# Mutations in a minibinder against adenine phosphoribosyltransferase

The starting design is a 66-residue minibinder that lays its first strand alongside a strand of its target, adenine phosphoribosyltransferase from Acetivibrio thermocellus. All structures and changes in binding described here are computed, not measured.

Target sequence: MDLKAKLREVPDFPKEGINFIDITTVLQDPEALKECIDSMKKKVESFGEFDIIVGAESRGFIFGAPLAYALGKGFVPIRKKGKLPYKTISVEYELEYGTDILEMHIDAIKKGQRVVIVDDLLATGGTTKSNIKLVEQLGGEILGIVYFVELTFLNGREKLKGYNVESIVQY

Starting design: QNAIAVLLPTDDDPNTFRVFLALRSGAVVEADITVDDDSDESLFDQFTRKLLELFREFFGPDFLNQ

Residues belong to the binder unless marked as the target's. A3, A5 and L7 form backbone hydrogen bonds along target G17, N19, I21 and I23. In the following loop, P9 nestles among target I23, T24, L27, R59 and I62. The second strand covers a hydrophobic patch around target L151 and L154, while E30 on the third forms a salt bridge with target R59. The helix rests against target F13, P14, I18 and F20.

Each trial is compared with its parent, the best design up to that point.

## Trial 1: L8F+L23K+E30F+F63D

The predicted binding call for L8F+L23K+E30F+F63D is a large loss. The variant has no reliable pose, so only the parent's contacts offer clues. E30F removes the charge that pairs with target R59, and F63D puts a carboxylate where a ring lay against target I18. Either could be costly, as could the added bulk of L8F beside target I23.

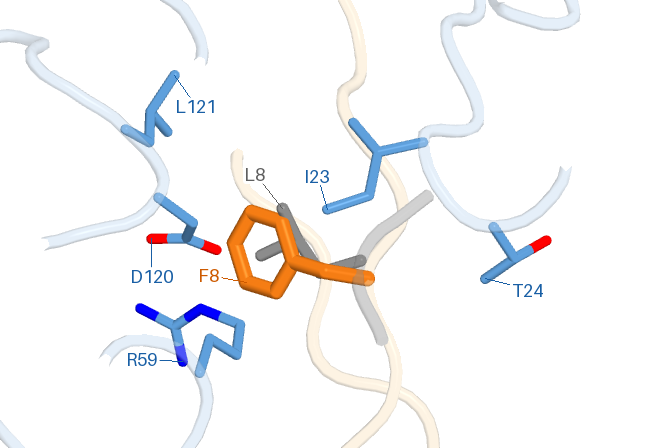
L8F near target I23, R59 and L121, with the old side chain gray, the new one orange and target residues blue. Only one of the repeated predictions is pictured each time, with dashes for its possible hydrogen bonds; the text counts only contacts that most of the models share.

## Trial 2: A5P+F20L+L52P+L64N

In the parent, A5P+F20L+L52P+L64N seems strongly unfavorable to predicted binding. The variant cannot be placed with confidence. Proline lacks an amide hydrogen, so A5P probably disrupts strand pairing with target N19 and I21, while L52P may distort the helix beside target P14 and K15.

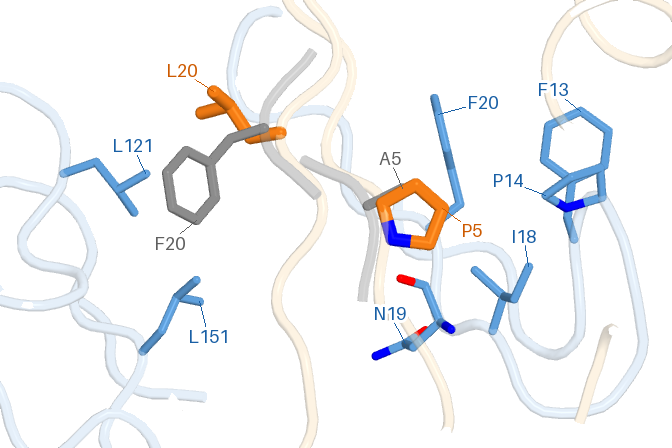
A5P+F20L overlaid on the parent's pose, near target N19, F20 and L151.

## Trial 3: L7Y+P9E+R18Y

L7Y+P9E+R18Y is expected to give a much worse binder. No dependable pose emerges. P9E would bring a charge toward the nonpolar target I23, L27 and I62, and L7Y may crowd the paired strand at target F20 and D22.

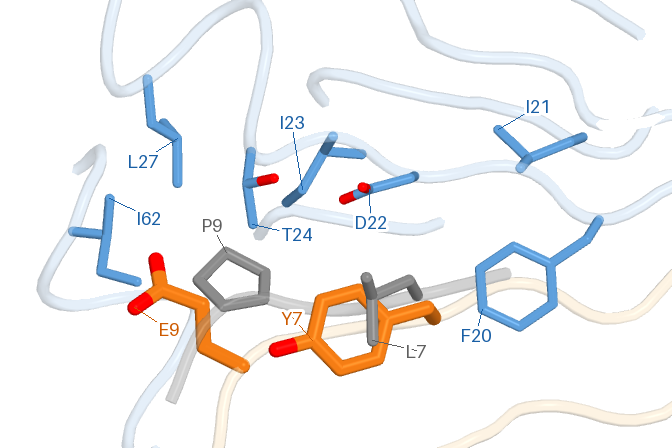
L7Y+P9E with target F20, D22, I23, L27 and I62.

## Trial 4: Q1D+N2H+V6N+L7E

Q1D+N2H+V6N+L7E is highly unfavorable for modelled binding. How the variant sits is uncertain. V6N makes a hydrophobic contact with target L151 polar, and L7E sets an acid beside target F20 and D22, plausibly exchanging nonpolar packing for repulsion.

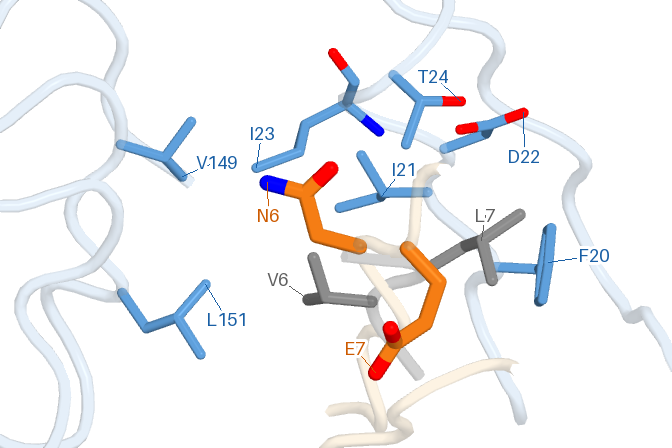
V6N+L7E superimposed on the parent's pose, near target F20, D22 and L151.

## Trial 5: L8H+P9S+R18Y

For L8H+P9S+R18Y, the computed call is a loss of binding. H8 gains a hydrogen bond to target R59, and R18Y removes a positive charge near that arginine. However, S9 only grazes the pocket that proline filled, A22 parts from target L154, and F47 leaves target F13. The lost packing appears to outweigh any polar benefit.

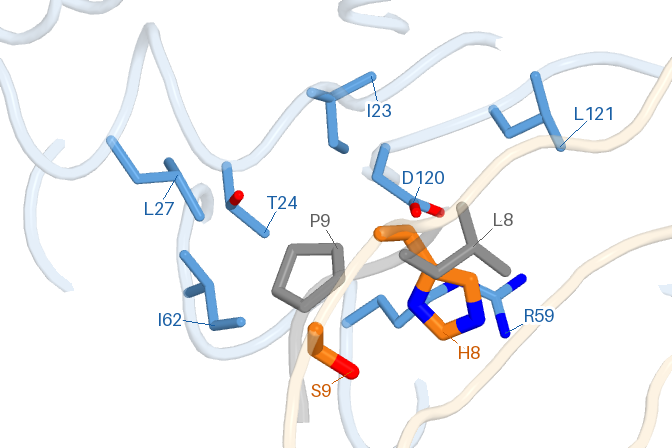
L8H+P9S with target I23, T24, R59 and I62.

## Trial 6: A5L+A22W+E30S

Placed in the parent, A5L+A22W+E30S appears very damaging to predicted binding. The pose is unresolved. Larger side chains may not fit where A5 meets target F20 and A22 meets target F153 and L154, and serine cannot maintain the salt bridge to target R59.

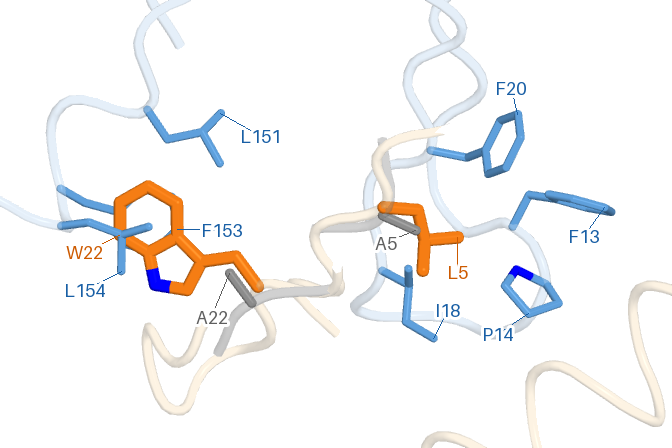
A5L+A22W overlaid on the parent's pose, near target F20, F153 and L154.

## Trial 7: I4L+L8M+V28E+F55I

Prediction marks I4L+L8M+V28E+F55I as probably a far worse binder. It yields no trustworthy pose. V28E introduces a charge beside target L154. The other mutations stay hydrophobic but reshape side chains that meet target I21, I23 and I18, so poorer fit may also contribute.

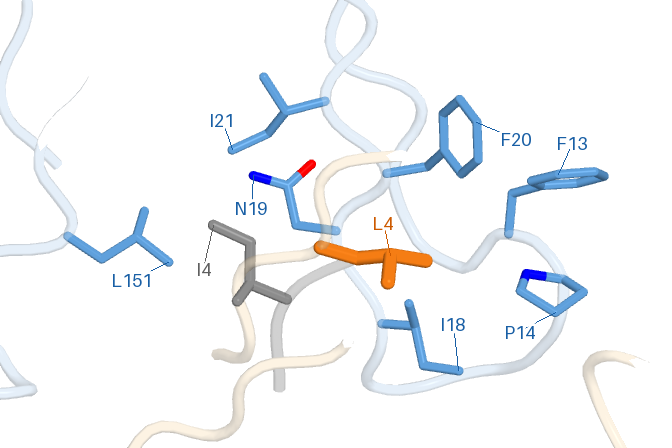
I4L with target N19, I21 and L151.

## Trial 8: L8N+R24N+E30D+L64A

L8N+R24N+E30D+L64A is strongly unfavorable for computed binding. With no firm pose, the likely costs are the removal of leucines from target I23 and K15, and a shorter acid at position 30 that may not reach target R59.

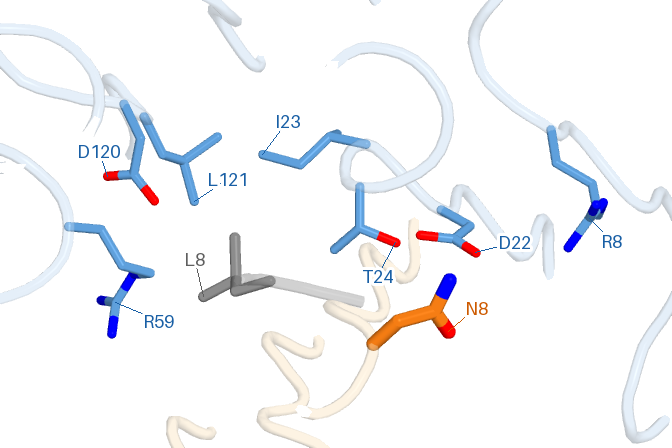
L8N superimposed on the parent's pose, near target I23, R59 and L121.

## Trial 9: P9L+N15D+Q46E+L64F

The predicted call for P9L+N15D+Q46E+L64F is a loss of binding. L9 keeps most of proline's neighbors, but target I23 loses its contacts with positions 8 and 9 and its backbone hydrogen bond with L7. Leucine may therefore displace the end of the strand. F64 meets target K15 and I18, while positions 15 and 46 make no consistent contact.

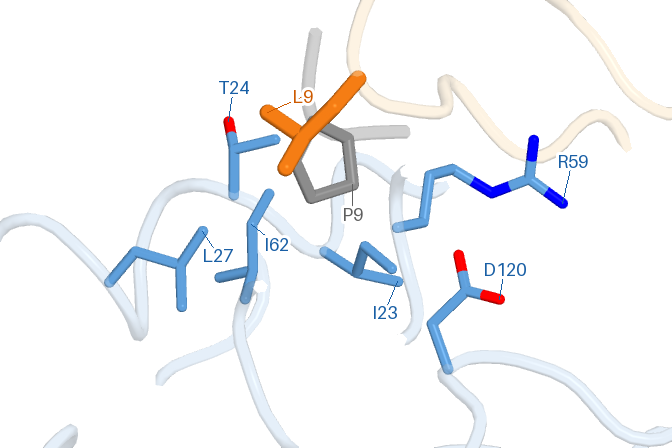
P9L with target I23, T24, L27, R59 and I62.

## Trial 10: A3Y+L8N+P9V

A3Y+L8N+P9V seems to weaken the parent's modelled binding severely. No convincing pose is found. Tyrosine may be too large for alanine's place beside target I18, and the loop mutations replace neighboring residues that both lean on target I23 and R59.

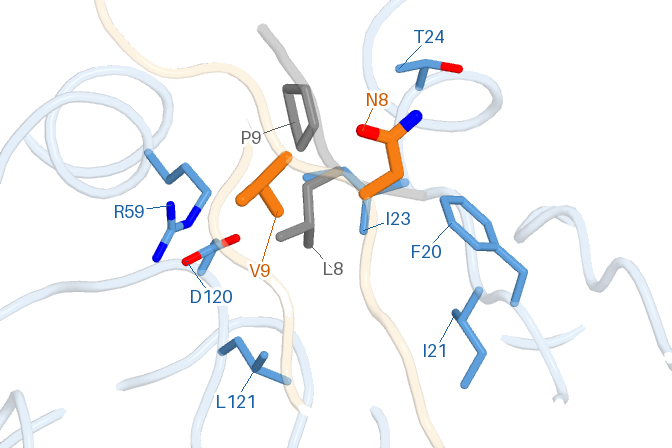
L8N+P9V with target I23, T24 and R59.

## Trial 11: N2R+R24Y+T48A

N2R+R24Y+T48A is expected to give a better binder. Y24 rests against target F153, which arginine only brushed. R2 keeps the backbone hydrogen bond to target G17, and A48 still meets target F13, although A22 loses target L154 and F58 loses target Y97. The new aromatic contact is a plausible source of the gain, but it is not tested alone. All three mutations carry forward into the new parent.

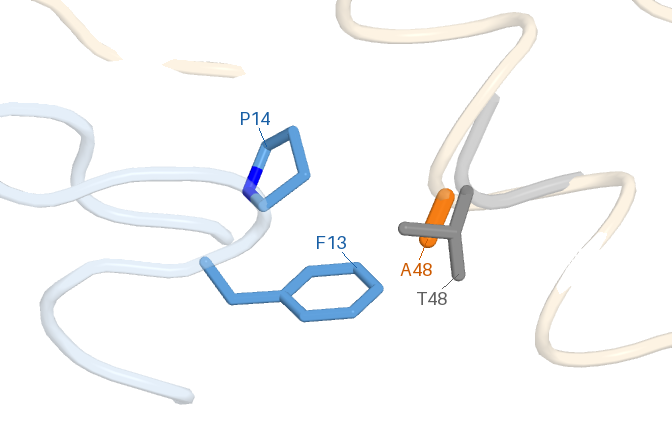
T48A with target F13 and P14.

## Trial 12: Q1H+R2K+Y24R

Q1H+R2K+Y24R is roughly neutral for predicted binding. In this parent, Q1 hydrogen-bonds to target D12 and the backbone of target I18 and N19. H1 keeps the bond to target D12 and trades the others for wider packing that reaches target P11. K2 preserves the backbone bond to target G17. R24 largely releases target F153, while F58 regains target Y97. These changes may offset one another, and the parent is retained.

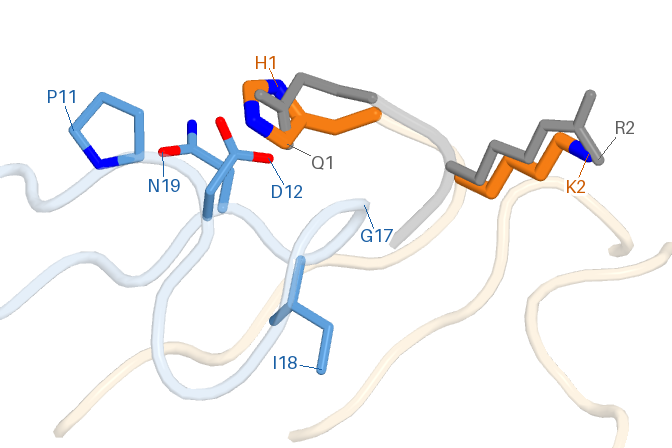
Q1H+R2K with target P11, D12, G17, I18 and N19.

## Trial 13: R2N+P9L+E41D+S42D

The computed binding call for R2N+P9L+E41D+S42D is a loss. L9 reaches only target T24 and I62, and L7 again loses its backbone bond to target I23. N2 lacks the bond to target G17, and V6 leaves target L151. The strand thus seems loosened at both ends, although F20 gains target L154. Positions 41 and 42 have no lasting target contact.

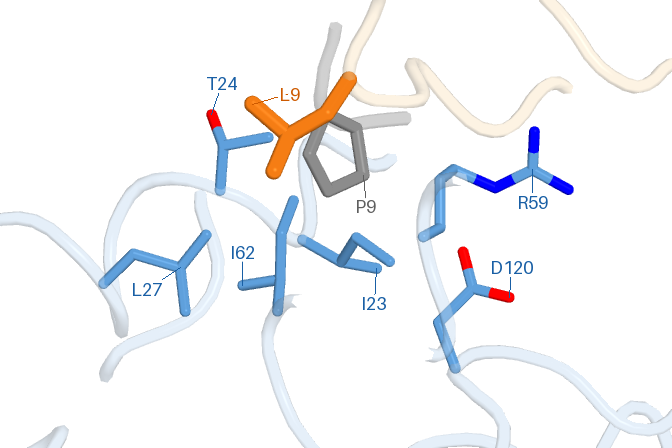
P9L beside target I23, T24, L27 and I62.

## Trial 14: I4M+V6M+L7H

Introduced into the parent, I4M+V6M+L7H appears unfavorable to predicted binding. The contacts do not explain this. M4 keeps the same neighbors, M6 exchanges target L151 for target I21, I23, L121 and V149, and H7 adds a hydrogen bond to target D22 with its strand pairing intact. Restraining flexible methionines or burying a polar ring may carry a cost.

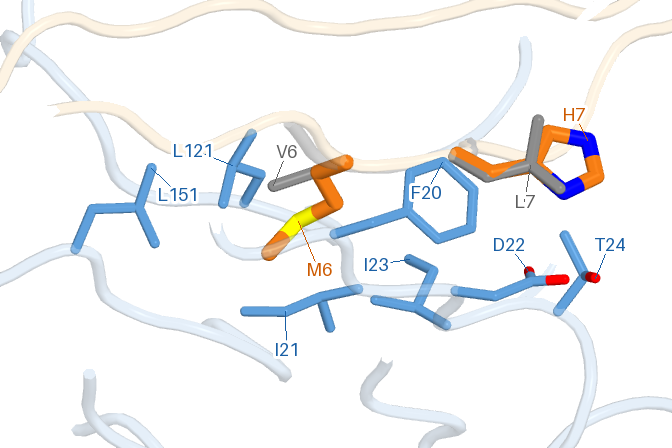
V6M+L7H with target I21, D22, I23, L121 and L151.

## Trial 15: Q1Y+P9V+G26V+L52Y

By prediction, Q1Y+P9V+G26V+L52Y is probably a much worse binder. V9 retains only target I62, L7 loses its backbone bond to target I23, and D11 approaches the like-charged target E57. Y1 trades hydrogen bonds for packing around target P11 and I18, V26 meets target L154, and Y52 keeps leucine's partners. The poorly filled pocket at position 9 is the likeliest cause, though it is not isolated.

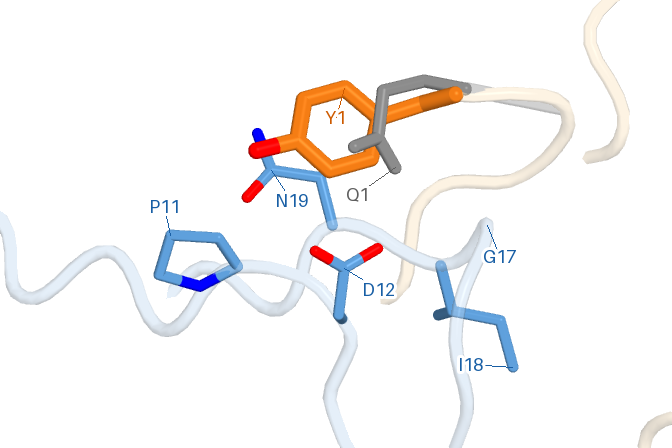
Q1Y with target P11, D12, I18 and N19.

## Trial 16: R2N+L7I+L52V+F55H

R2N+L7I+L52V+F55H is very unfavorable for modelled binding. The variant's placement is unreliable. Isoleucine branches nearer the backbone than leucine and may fit poorly against target F20 and D22. In the helix, L52V shortens the side chain facing target P14 and K15, and F55H adds polarity beside target I18.

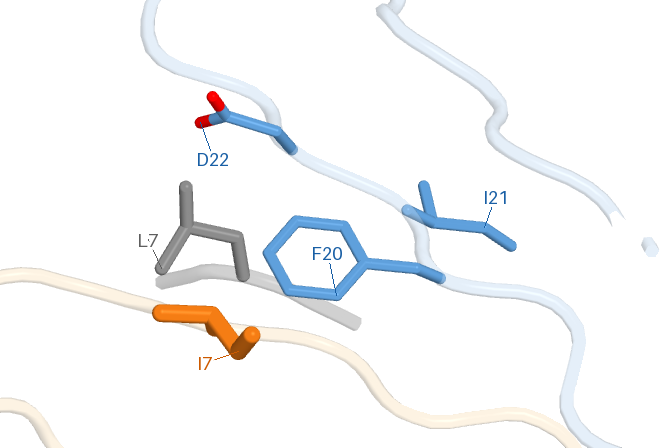
L7I with target F20, I21 and D22.

## Trial 17: Q1F+D12K+V28A+F44H

The predicted binding call for Q1F+D12K+V28A+F44H is a gain. F1 gives up glutamine's hydrogen bonds and spreads over target P11, G17, I18 and N19. A28 keeps target L154 but not target T124, and H44 remains against target F13. K12 makes no stable contact, but neighboring D11 now hydrogen-bonds to target S58, despite nearing target E57. Either the terminal ring or this loop contact could account for the gain. All four mutations pass into the new parent.

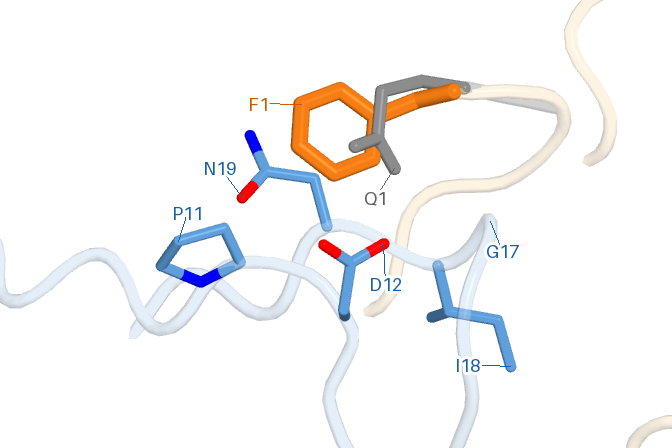
Q1F with target P11, G17, I18 and N19.

## Trial 18: L7F+E30Q+F47Y+F63Y

In this parent, L7F+E30Q+F47Y+F63Y seems strongly unfavorable to computed binding. F7 reaches target T24 but loses the backbone bond to target I23, which L8 also leaves. Q30 reduces the salt bridge with target R59 to a hydrogen bond, Y47 loses target F13, Y63 only skims target I18, and V29 parts from target Y97. The penalty is probably spread across the interface, and the parent stands.

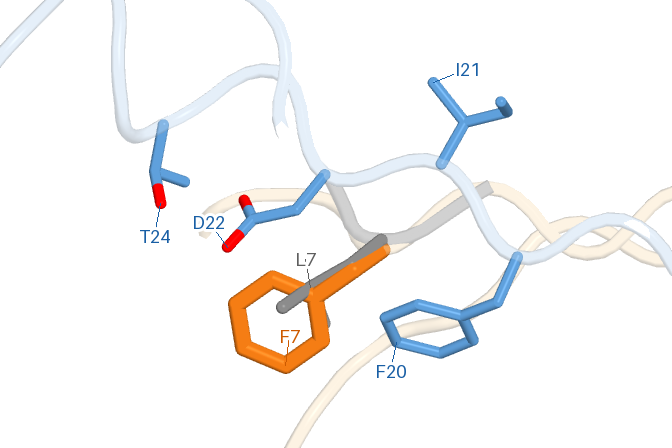
L7F with target F20, I21, D22 and T24.

## The resulting design: Q1F+N2R+D12K+R24Y+V28A+F44H+T48A

The best design combines the mutations of trials 11 and 17. It is predicted to bind better than the start, and its interface is modelled with confidence.

Final design: FRAIAVLLPTDKDPNTFRVFLALYSGAAVEADITVDDDSDESLHDQFARKLLELFREFFGPDFLNQ

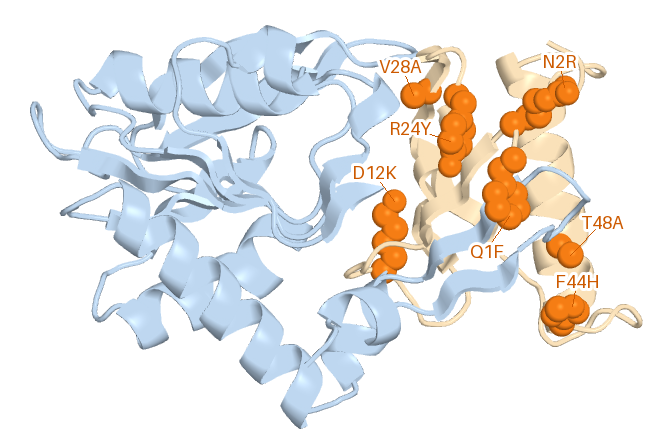
The final complex, with the target pale blue, the binder pale orange and side chains that differ from the start as orange spheres.

## What the target wants from a binder

The predictions favor a strand paired along target G17 to I23, with small alanines at positions 3 and 5 and aliphatic I4, V6 and L7, followed by L8 and P9. Every variant that replaces L7, L8, P9 or E30 fares worse, suggesting a need for leucine's shape, proline's compact ring and a glutamate reaching target R59. Because mutations always come in groups, these preferences are inferences.

Around this core, the predictions favor hydrophobic cover: F20 and A22 near target L151, F153 and L154, and F47, L51, F55 and F63 across target F13, P14, I18 and F20. The improved designs add aromatic rings at positions 1 and 24, and tolerate alanine at 28 and 48 and histidine at 44.

They disfavor proline within the paired strand or helix, charges on nonpolar patches, and bulk at positions 3, 5 and 22. Added side-chain contacts do not ensure better predicted binding, and in no trial do they make up for losing the backbone hydrogen bond to target I23.